Researcher: The target is an N-acetyltransferase from a Chloroflexota bacterium: MLPIEYPFVSSSELHLGANDSITRDESFFHQGDPIMAYELETRRALLRNITLDDAQEYYDQIWSQPDVMRYLPGGAPRVREQTETYINYFSNHWATHGFGLWGVVIKETSKFVGHCGIQIIQETQEIEVAYAFGKDYWGQGLGSETAHASLRFGFEELGLERIIAIAVPENMASRRIMEKNGMKYQGEKRMVGFDLSYYVLMRHEFVPNNEPYLLRKL

The starting nanobody, numbered sequentially along its chain, is: DVQLQESGGGSVQAGGSLTLSCTASGLIRAVVGYGWYRQAPGKERELIATIFSNGATIYKDSVQGRFIITRDNTGDNTKSTVTLQMNRLKPEDTAVYYCNTLRPVFFLMTWGQGTRVTVSS

Here is the predicted structure of the unmutated complex.
């Protein structure tokens, strides 16, 4: 992988197909074929790249909410401007690796409600499925639905052999989503300074369901 | 865990330059990004510059072309130093400047203590 030599631009003068400088038409990485983004539709949700236009709603749904943050290590609500850093990181991950976390939009209402997808854990180089949703959207099956589609993307489109998931042990809702998707508990693991419940799913163990799944390469 | 130590703040006349430094140590192999934020009196903290481990940089419009973020890992895998070169400083750049790190697992951030920059007319 070439080191990135171009600035990651988020100025008002540039935007990305995923709100990063690495879009097909305006990417600083444009030395050959542009890095393609994906969108994914499930029964209820559109999974699309998060852009800076989403920043306020993303902050309101997730990073400002104590009830959501209590189940993430570090626990405290974030400041609004950290949300831009997260969005820029997601865009950089997509540009660098061809996959990443999506924003989750409810198709019926067009409401942005959180994130879901797969990403690299820098410390271990393992690939995790990760998700978080605003509290009003808990208990509706949305997490299981979007996590399943994300796992399917990883195994089928990217050809991954192994995907993990982690959560603080008391996050029973997140762990139930992992279990509903066939992920197997492997014990507690110390990662990034926390003791986390650690789950694994191997490609040969993955059983795609019959739910709607429409993947588009952009 | 990650520890951050900032330095380089101070007072300067408008038009002058300052260089801020931030040294990160500890669990830096998990860090994928470093940022500089600032907080002017009576205002919210704002992101002004980011550098990712792959070298990509992002600047807020108000500092684009004047501030330069760089990262230096000179032969020591236990430390990383990030600098912010601030040129053509204006009174509105007066603020406390904070370095932070981004670790992607759970989007953890570690903050420095802040260093004060005063730009007089």
């Amino acid at each position: 992988m070439l080191p990135i030599e171009y600035p990651f631009v988020s100025s008002s003068e540039l935007h990305l197909g995923a709100n990063d400088s690495i879009t097909r038409d305006e990417s600083f990485f444009h030395q050959g074929d542009p890095i393609m983004a994906y969108e994914l539709e499930t029964r209820r949700a559109l999974l699309r790249n998060i852009t800076l236009d989403d920043a306020q709603e993303y902050y309101d749904q997730i990073w400002s909410q104590p009830d959501v943050m209590r189940y993430l290590p570090g626990g405290a609500p974030r400041v609004r401007e950290q949300t831009e850093t997260y969005i820029n990181y997601f865009s950089n991950h997509w540009a660098t690796h061809g996959f990443g976390l999506w924003g989750v939009v409810i198709k019926e209402t067009s409401k942005f409600v959180g994130h879901c997808g797969i990403q690299i854990i820098q410390e271990t180089q393992e690939i995790e499925v990760a998700y978080a949703f605003g509290k009003d959207y808990w208990g509706q099956g949305l997490g299981s639905e979007t996590a399943h589609a994300s796992l399917r993307f990883g195994f089928e489109e990217l050809g991954l052999e192994r995907i993990i998931a982690i959560a603080v042990p008391e996050n029973m809702a997140s762990r139930r989503i992992m279990e509903k998707n066939g992920m197997k508990y492997q014990g507690e693991k110390r990662m990034v300074g926390f003791d986390l419940s650690y789950y694994v799913l191997m490609r040969h163990e993955f059983v795609p369901n019959n739910e709607p799944y429409l993947l588009r390469k952009l | 865990d990650v520890q951050l130590q900032e330095s380089g703040g101070g007072s300067v006349q408008a038009g002058g330059s300052l260089t801020l430094s931030c040294t990160a140590s500890g669990l830096i192999r998990a860090v994928v990004g470093y940022g500089w934020y600032r907080q002017a009196p009576g205002k919210e903290r704002e992101l002004i510059a980011t550098i990712f481990s792959n070298g990509a940089t992002i600047y807020k419009d108000s500092v684009q072309g004047r501030f330069i973020i760089t990262r230096d890992n000179t032969g020591d895998n236990t430390k990383s130093t990030v600098t912010l070169q601030m040129n053509r400083l204006k009174p509105e750049d007066t603020a406390v400047y904070y370095c932070n790190t981004l670790r992607p697992v759970f989007f953890l951030m570690t903050w420095g203590q802040g260093t004060r920059v005063t730009v007089s007319s």

Modeller: All the structures and binding effects here are computed predictions, not measurements.

Researcher: The first round is F52L+L102I. The binder's Phe52 in CDR2 rests against target Phe8, Asn88, Tyr89 and Asn92, and Leu102 in CDR3 against Tyr86 and Tyr89. What is the net effect on binding?

Modeller: A predicted net loss. Leu52 keeps only target Tyr89 and Asn92, while Ile102 trades both tyrosines for Thr85. Poorer coverage of these aromatic rings may be the cause, though the replacements cannot be judged separately.

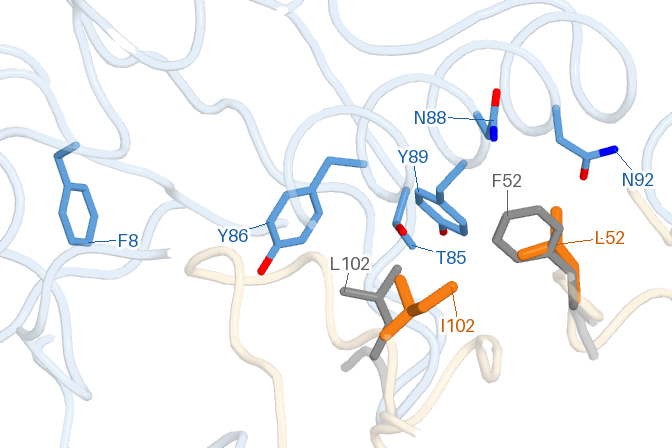
F52L+L102I near target Phe8, Tyr86 and Tyr89, with old side chains gray, new ones orange and target residues blue. Here and below, any dashes link polar atoms that lie close in one sampled model; only those that persist from model to model count as bonds in the text.

Researcher: Phe106 in CDR3 contacts target Leu72, Pro73 and Leu196, and its backbone hydrogen-bonds to Arg78. Would F106W strengthen binding?

Modeller: No, it is predicted to weaken greatly. Tryptophan touches target Pro73 and Ile166 but loses Leu72, Leu196 and the hydrogen bond. The larger ring probably cannot settle into the same hydrophobic pocket.

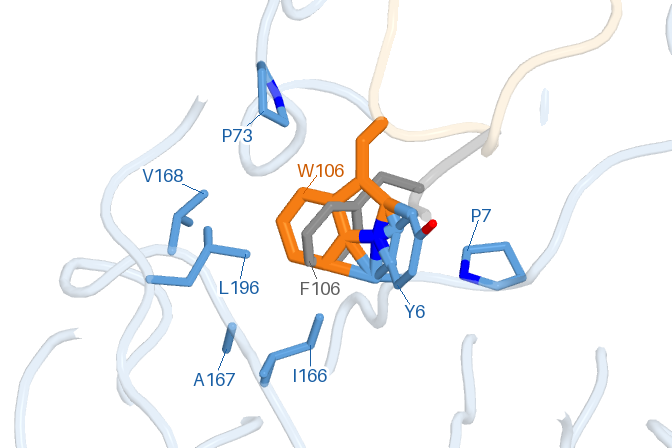
F106W beside target Pro73, Ile166 and Leu196.

Researcher: Ala56 in CDR2 only grazes target Asn92. After A56S, does binding go down?

Modeller: No, it stays about level in the prediction, so the parent sequence stands. Serine hydrogen-bonds to target Asn92, but such a bond may do little more than replace one with water.

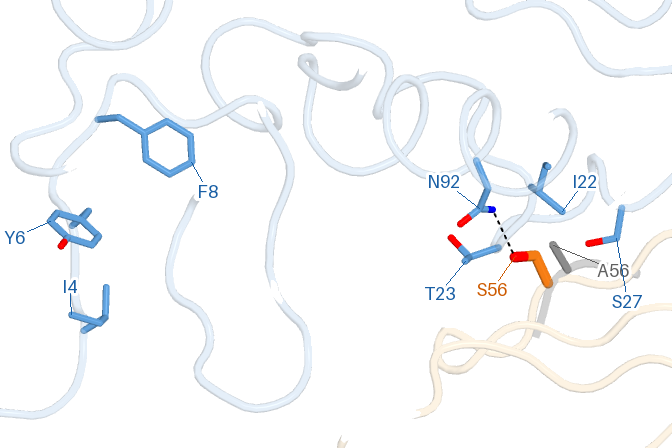
A56S beside target Asn92.

Researcher: Arg29 in CDR1 forms a salt bridge with target Glu123. Does R29L cost us anything?

Modeller: Yes, predicted binding drops. Leucine cannot pair with the charge and merely brushes target Gln122. The binder also shifts, parting its Leu27 from target Val192 and its Phe106 from Leu72, so the bridge may help position it.

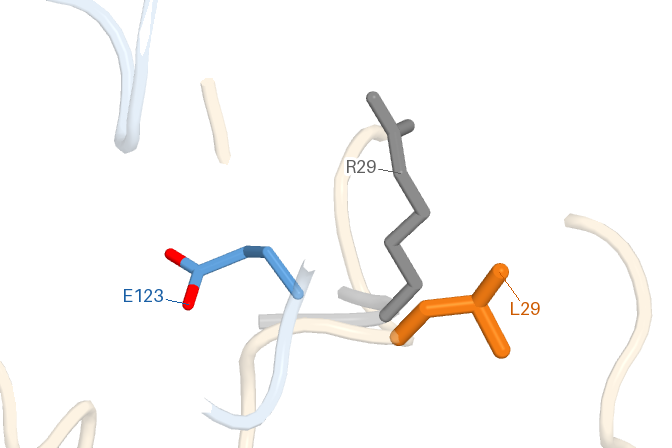
R29L near target Glu123.

Researcher: In CDR2, Gly55 has no lasting target contact and Ala56 skims target Asn92. Explain what G55E+A56V does.

Modeller: It enhances predicted binding and becomes the parent sequence. Neither position gains a contact, so the local picture does not explain this. The binder does resettle, bringing Val105 in CDR3 against target Ile166.

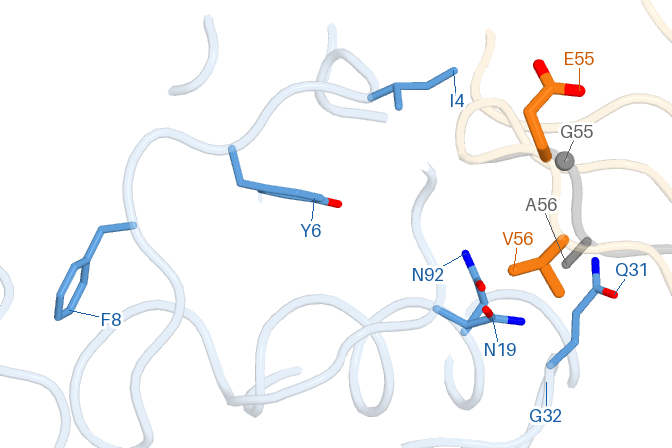
G55E+A56V near target Phe8 and Asn92.

Researcher: Pro104 in CDR3 lies against target Tyr89. Is binding preserved, improved or reduced following P104F?

Modeller: Reduced, according to the prediction. Phenylalanine reaches target Gln119, Ile120, Ile121 and Glu128, but binder Val105 loses Ile121, and Phe106 loses Ile166 and Val192. The bulky ring seems to gain its contacts by displacing its neighbours.

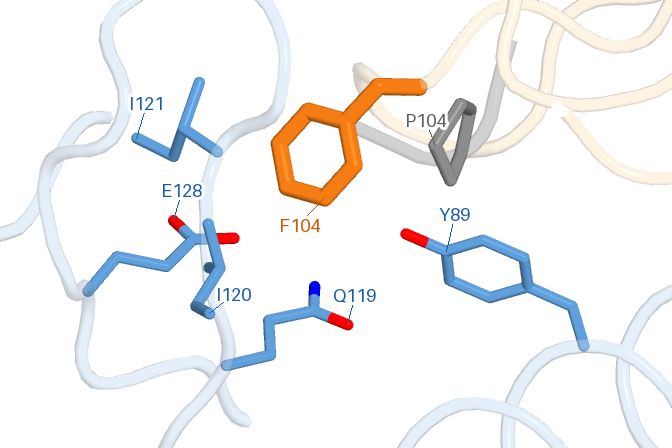
P104F among target Tyr89, Gln119, Ile121 and Glu128.

Researcher: Leu108 in CDR3 sits against target Pro73 and Phe194. What is the net effect of L108A?

Modeller: A large loss in predicted binding. Alanine makes no stable contact, and binder Phe107 loses target His115. A methyl group is probably too short to cover this hydrophobic patch.

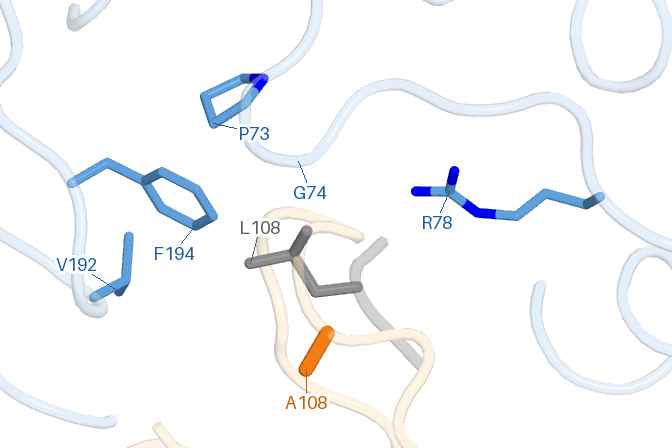
L108A near target Pro73 and Phe194.

Researcher: In the current parent sequence, Arg29 and Ala30 of CDR1 only brush target Gln122 and Glu123. Would R29T+A30F make binding stronger?

Modeller: No, the model has it far weaker. Thr29 loses touch with the target, while Phe30 lies against Glu123, a poor partner for a nonpolar ring. Binder Leu27, Val105 and Phe107 each lose a hydrophobic contact too. Lost charge, added bulk or both could be responsible.

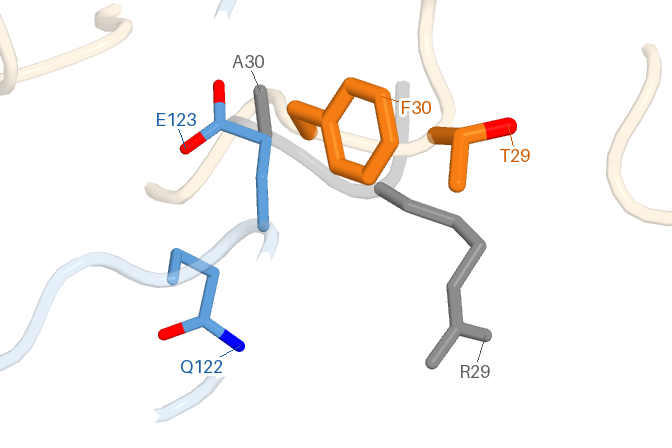
R29T+A30F beside target Gln122 and Glu123.

Researcher: Next is V56N+P104S+F107L. Binder Val56 grazes target Asn92 and Pro104 meets Tyr89. Phe107 in CDR3 nestles among target Trp63, Tyr86, Phe90, Leu101 and His115. Does binding go down?

Modeller: No, it is predicted to go up, and all three enter the parent sequence. Asn56 hydrogen-bonds to target Asn92, and Ser104 to Gln119 and the Gln122 backbone. Leu107 gives up target Leu101 and His115 but adds Tyr89 and a backbone hydrogen bond to Arg78. The added polar bonds may help, but no single replacement can take the credit.

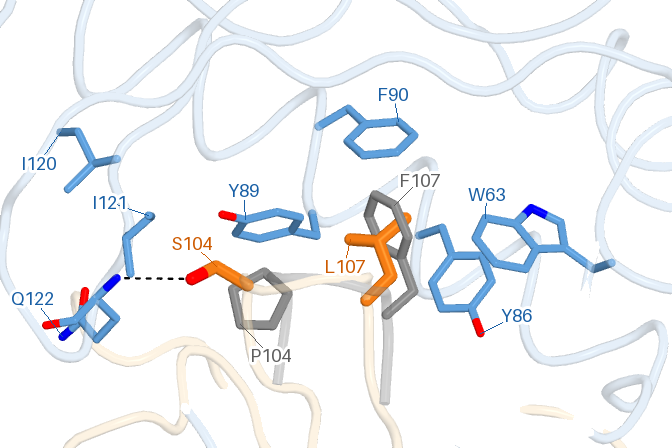
P104S+F107L among target Trp63, Tyr86, Tyr89, Phe90 and Gln122.

Researcher: Gly33 in CDR1 makes no consistent contact with the target. Does G33L cost us any binding?

Modeller: No, it gains predicted binding and is carried forward. Leucine settles against Thr85 and Tyr89 on a target helix, probably filling space that glycine leaves empty. Binder Phe106 also regains target Val192, although Ser104 loses its bond to Gln122.

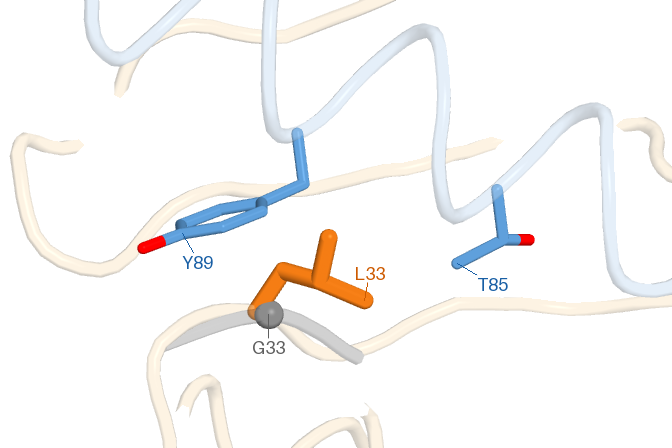
G33L beside target Thr85 and Tyr89.

Researcher: Val31 in CDR1 skims target Gln122. Binder Leu107 contacts target Trp63, Tyr86, Tyr89 and Phe90, and Leu108 contacts Pro73 and Phe194. Explain what V31I+L107F+L108I does.

Modeller: It impairs binding in the model. Ile31 stays peripheral, and Phe107 keeps the same aromatic partners while adding a backbone bond to target Tyr86. Ile108 loses target Pro73, and framework Tyr37 and Trp111 lose packing against target Glu81 and Gln82. Isoleucine's branching may fit less well at 108, but that change is not isolated.

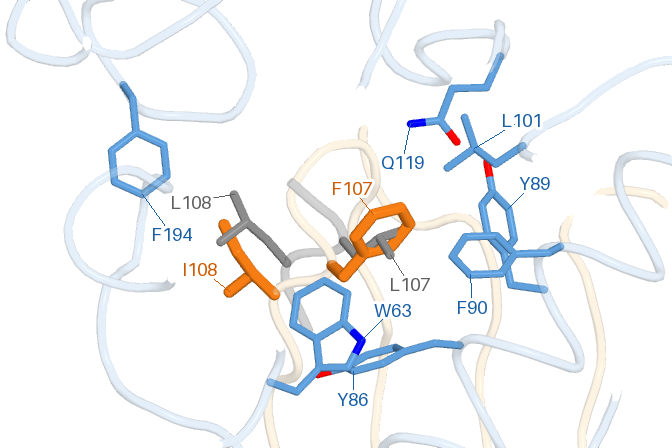
L107F+L108I near target Trp63, Tyr86, Phe90 and Phe194.

Researcher: Binder Phe52 now touches target Asn88 and Asn92, and Leu107 sits in that aromatic cluster. Is binding preserved, improved or reduced following F52Y+L107I?

Modeller: Sharply reduced, by prediction. Tyr52 hydrogen-bonds to the target's Asn88 backbone and reaches Tyr89, while Ile107 loses Tyr89. Binder Leu47 and Ile58 come away from target Glu84 and Asn88. Either replacement might unsettle the fit along this helix.

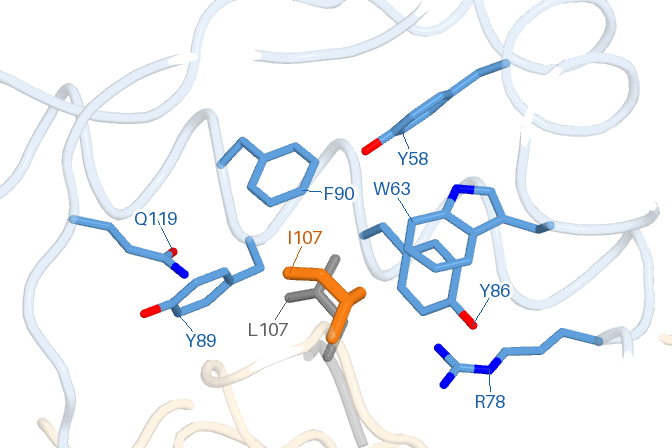
L107I among target Trp63, Tyr86, Tyr89 and Phe90.

Researcher: Leu27 in CDR1 touches target Val192, and Asn54 in CDR2 hydrogen-bonds to target Thr96. Binder Phe106 now contacts target Leu72, Pro73, Ile166, Val192 and Leu196. What is the net effect of L27P+N54D+F106P?

Modeller: A net loss is predicted. Asp54 adds a hydrogen bond to target Asn92, but Pro27 leaves the interface. Pro106 touches only target Pro73 and Phe194 and loses the backbone bond to Arg78. The lost hydrophobic packing plausibly outweighs the polar gain.

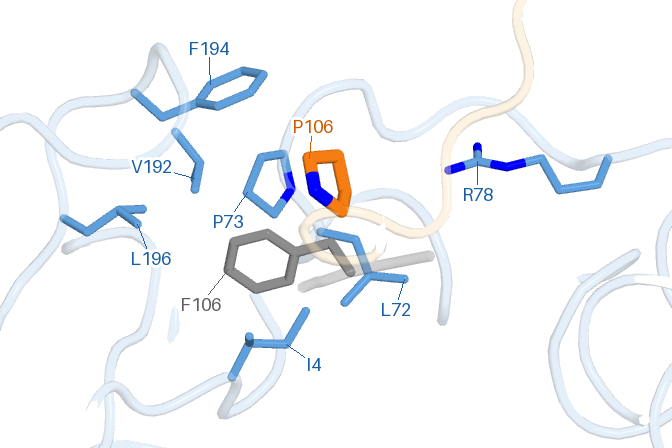
F106P near target Leu72, Pro73, Arg78 and Phe194.

Researcher: With Phe106 in that same pocket, would F106Y give stronger binding?

Modeller: No, predicted binding weakens. Tyrosine keeps the same partners, but binder Val105 loses target Ile166 and Val192. The extra hydroxyl may be costly to bury in nonpolar surroundings, or may nudge the loop aside.

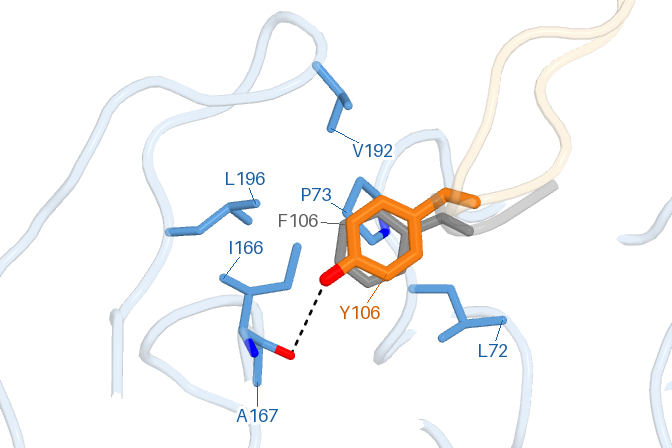
F106Y among target Leu72, Pro73, Ile166, Val192 and Leu196.

Researcher: Binder Asn56 hydrogen-bonds to target Asn92, and Met109 in CDR3 lies along target Gln82 and Thr85. After N56K+M109R, does binding go down?

Modeller: Yes, it is expected to fall. Lys56 loses the hydrogen bond, and Arg109 forms a salt bridge with target Glu81 but leaves Thr85. Binder Leu33 loses target Tyr89, and Tyr37 loses its bond to Thr85. The new bridge apparently does not repay these losses.

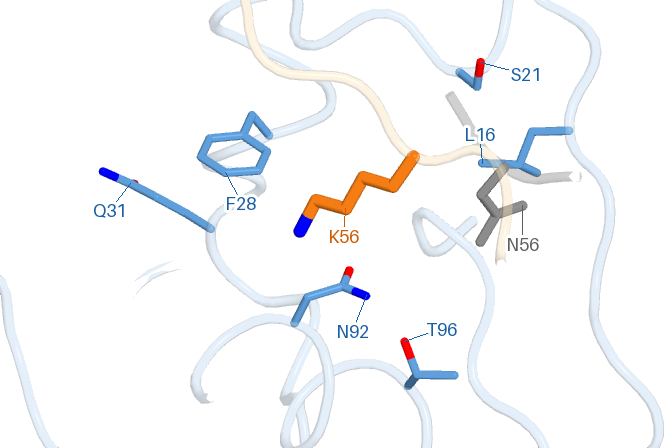
N56K near target Asn92 and Thr96.

Researcher: Which design comes out best overall?

Modeller: The one carrying G33L+G55E+A56N+P104S+F107L, predicted to bind far better than the start: DVQLQESGGGSVQAGGSLTLSCTASGLIRAVVLYGWYRQAPGKERELIATIFSNENTIYKDSVQGRFIITRDNTGDNTKSTVTLQMNRLKPEDTAVYYCNTLRSVFLLMTWGQGTRVTVSS

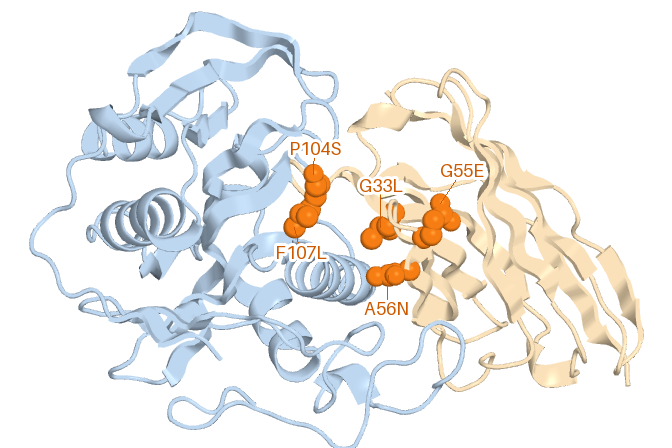
The whole final complex, with the target pale blue, the binder pale orange and side chains that differ from the start as orange spheres.

Researcher: What does this target want from a binder?

Modeller: The predictions favor a closely fitted hydrophobic CDR3. Phenylalanine at binder position 106 suits the target pocket around Leu72, Pro73, Ile166 and Leu196 better than tryptophan or tyrosine. Position 108 needs leucine's reach to cover target Pro73 and Phe194. Leucine at 107 fits the target's aromatic cluster of Trp63, Tyr86, Tyr89 and Phe90, though it is only ever introduced alongside other replacements.

Along the target helix bearing Thr85 and Tyr89, the predictions favor leucine at binder position 33, with Phe52, Leu102 and Met109 retained. They also support keeping the binder's positive Arg29 near target Glu123 and a small residue at 104. Asn56 offers a polar partner for target Asn92, though serine's similar bond brings no gain alone.

They argue against extra bulk at 104 or 106, trimming 108 to alanine, and adding hydrogen bonds or salt bridges at the expense of existing hydrophobic packing.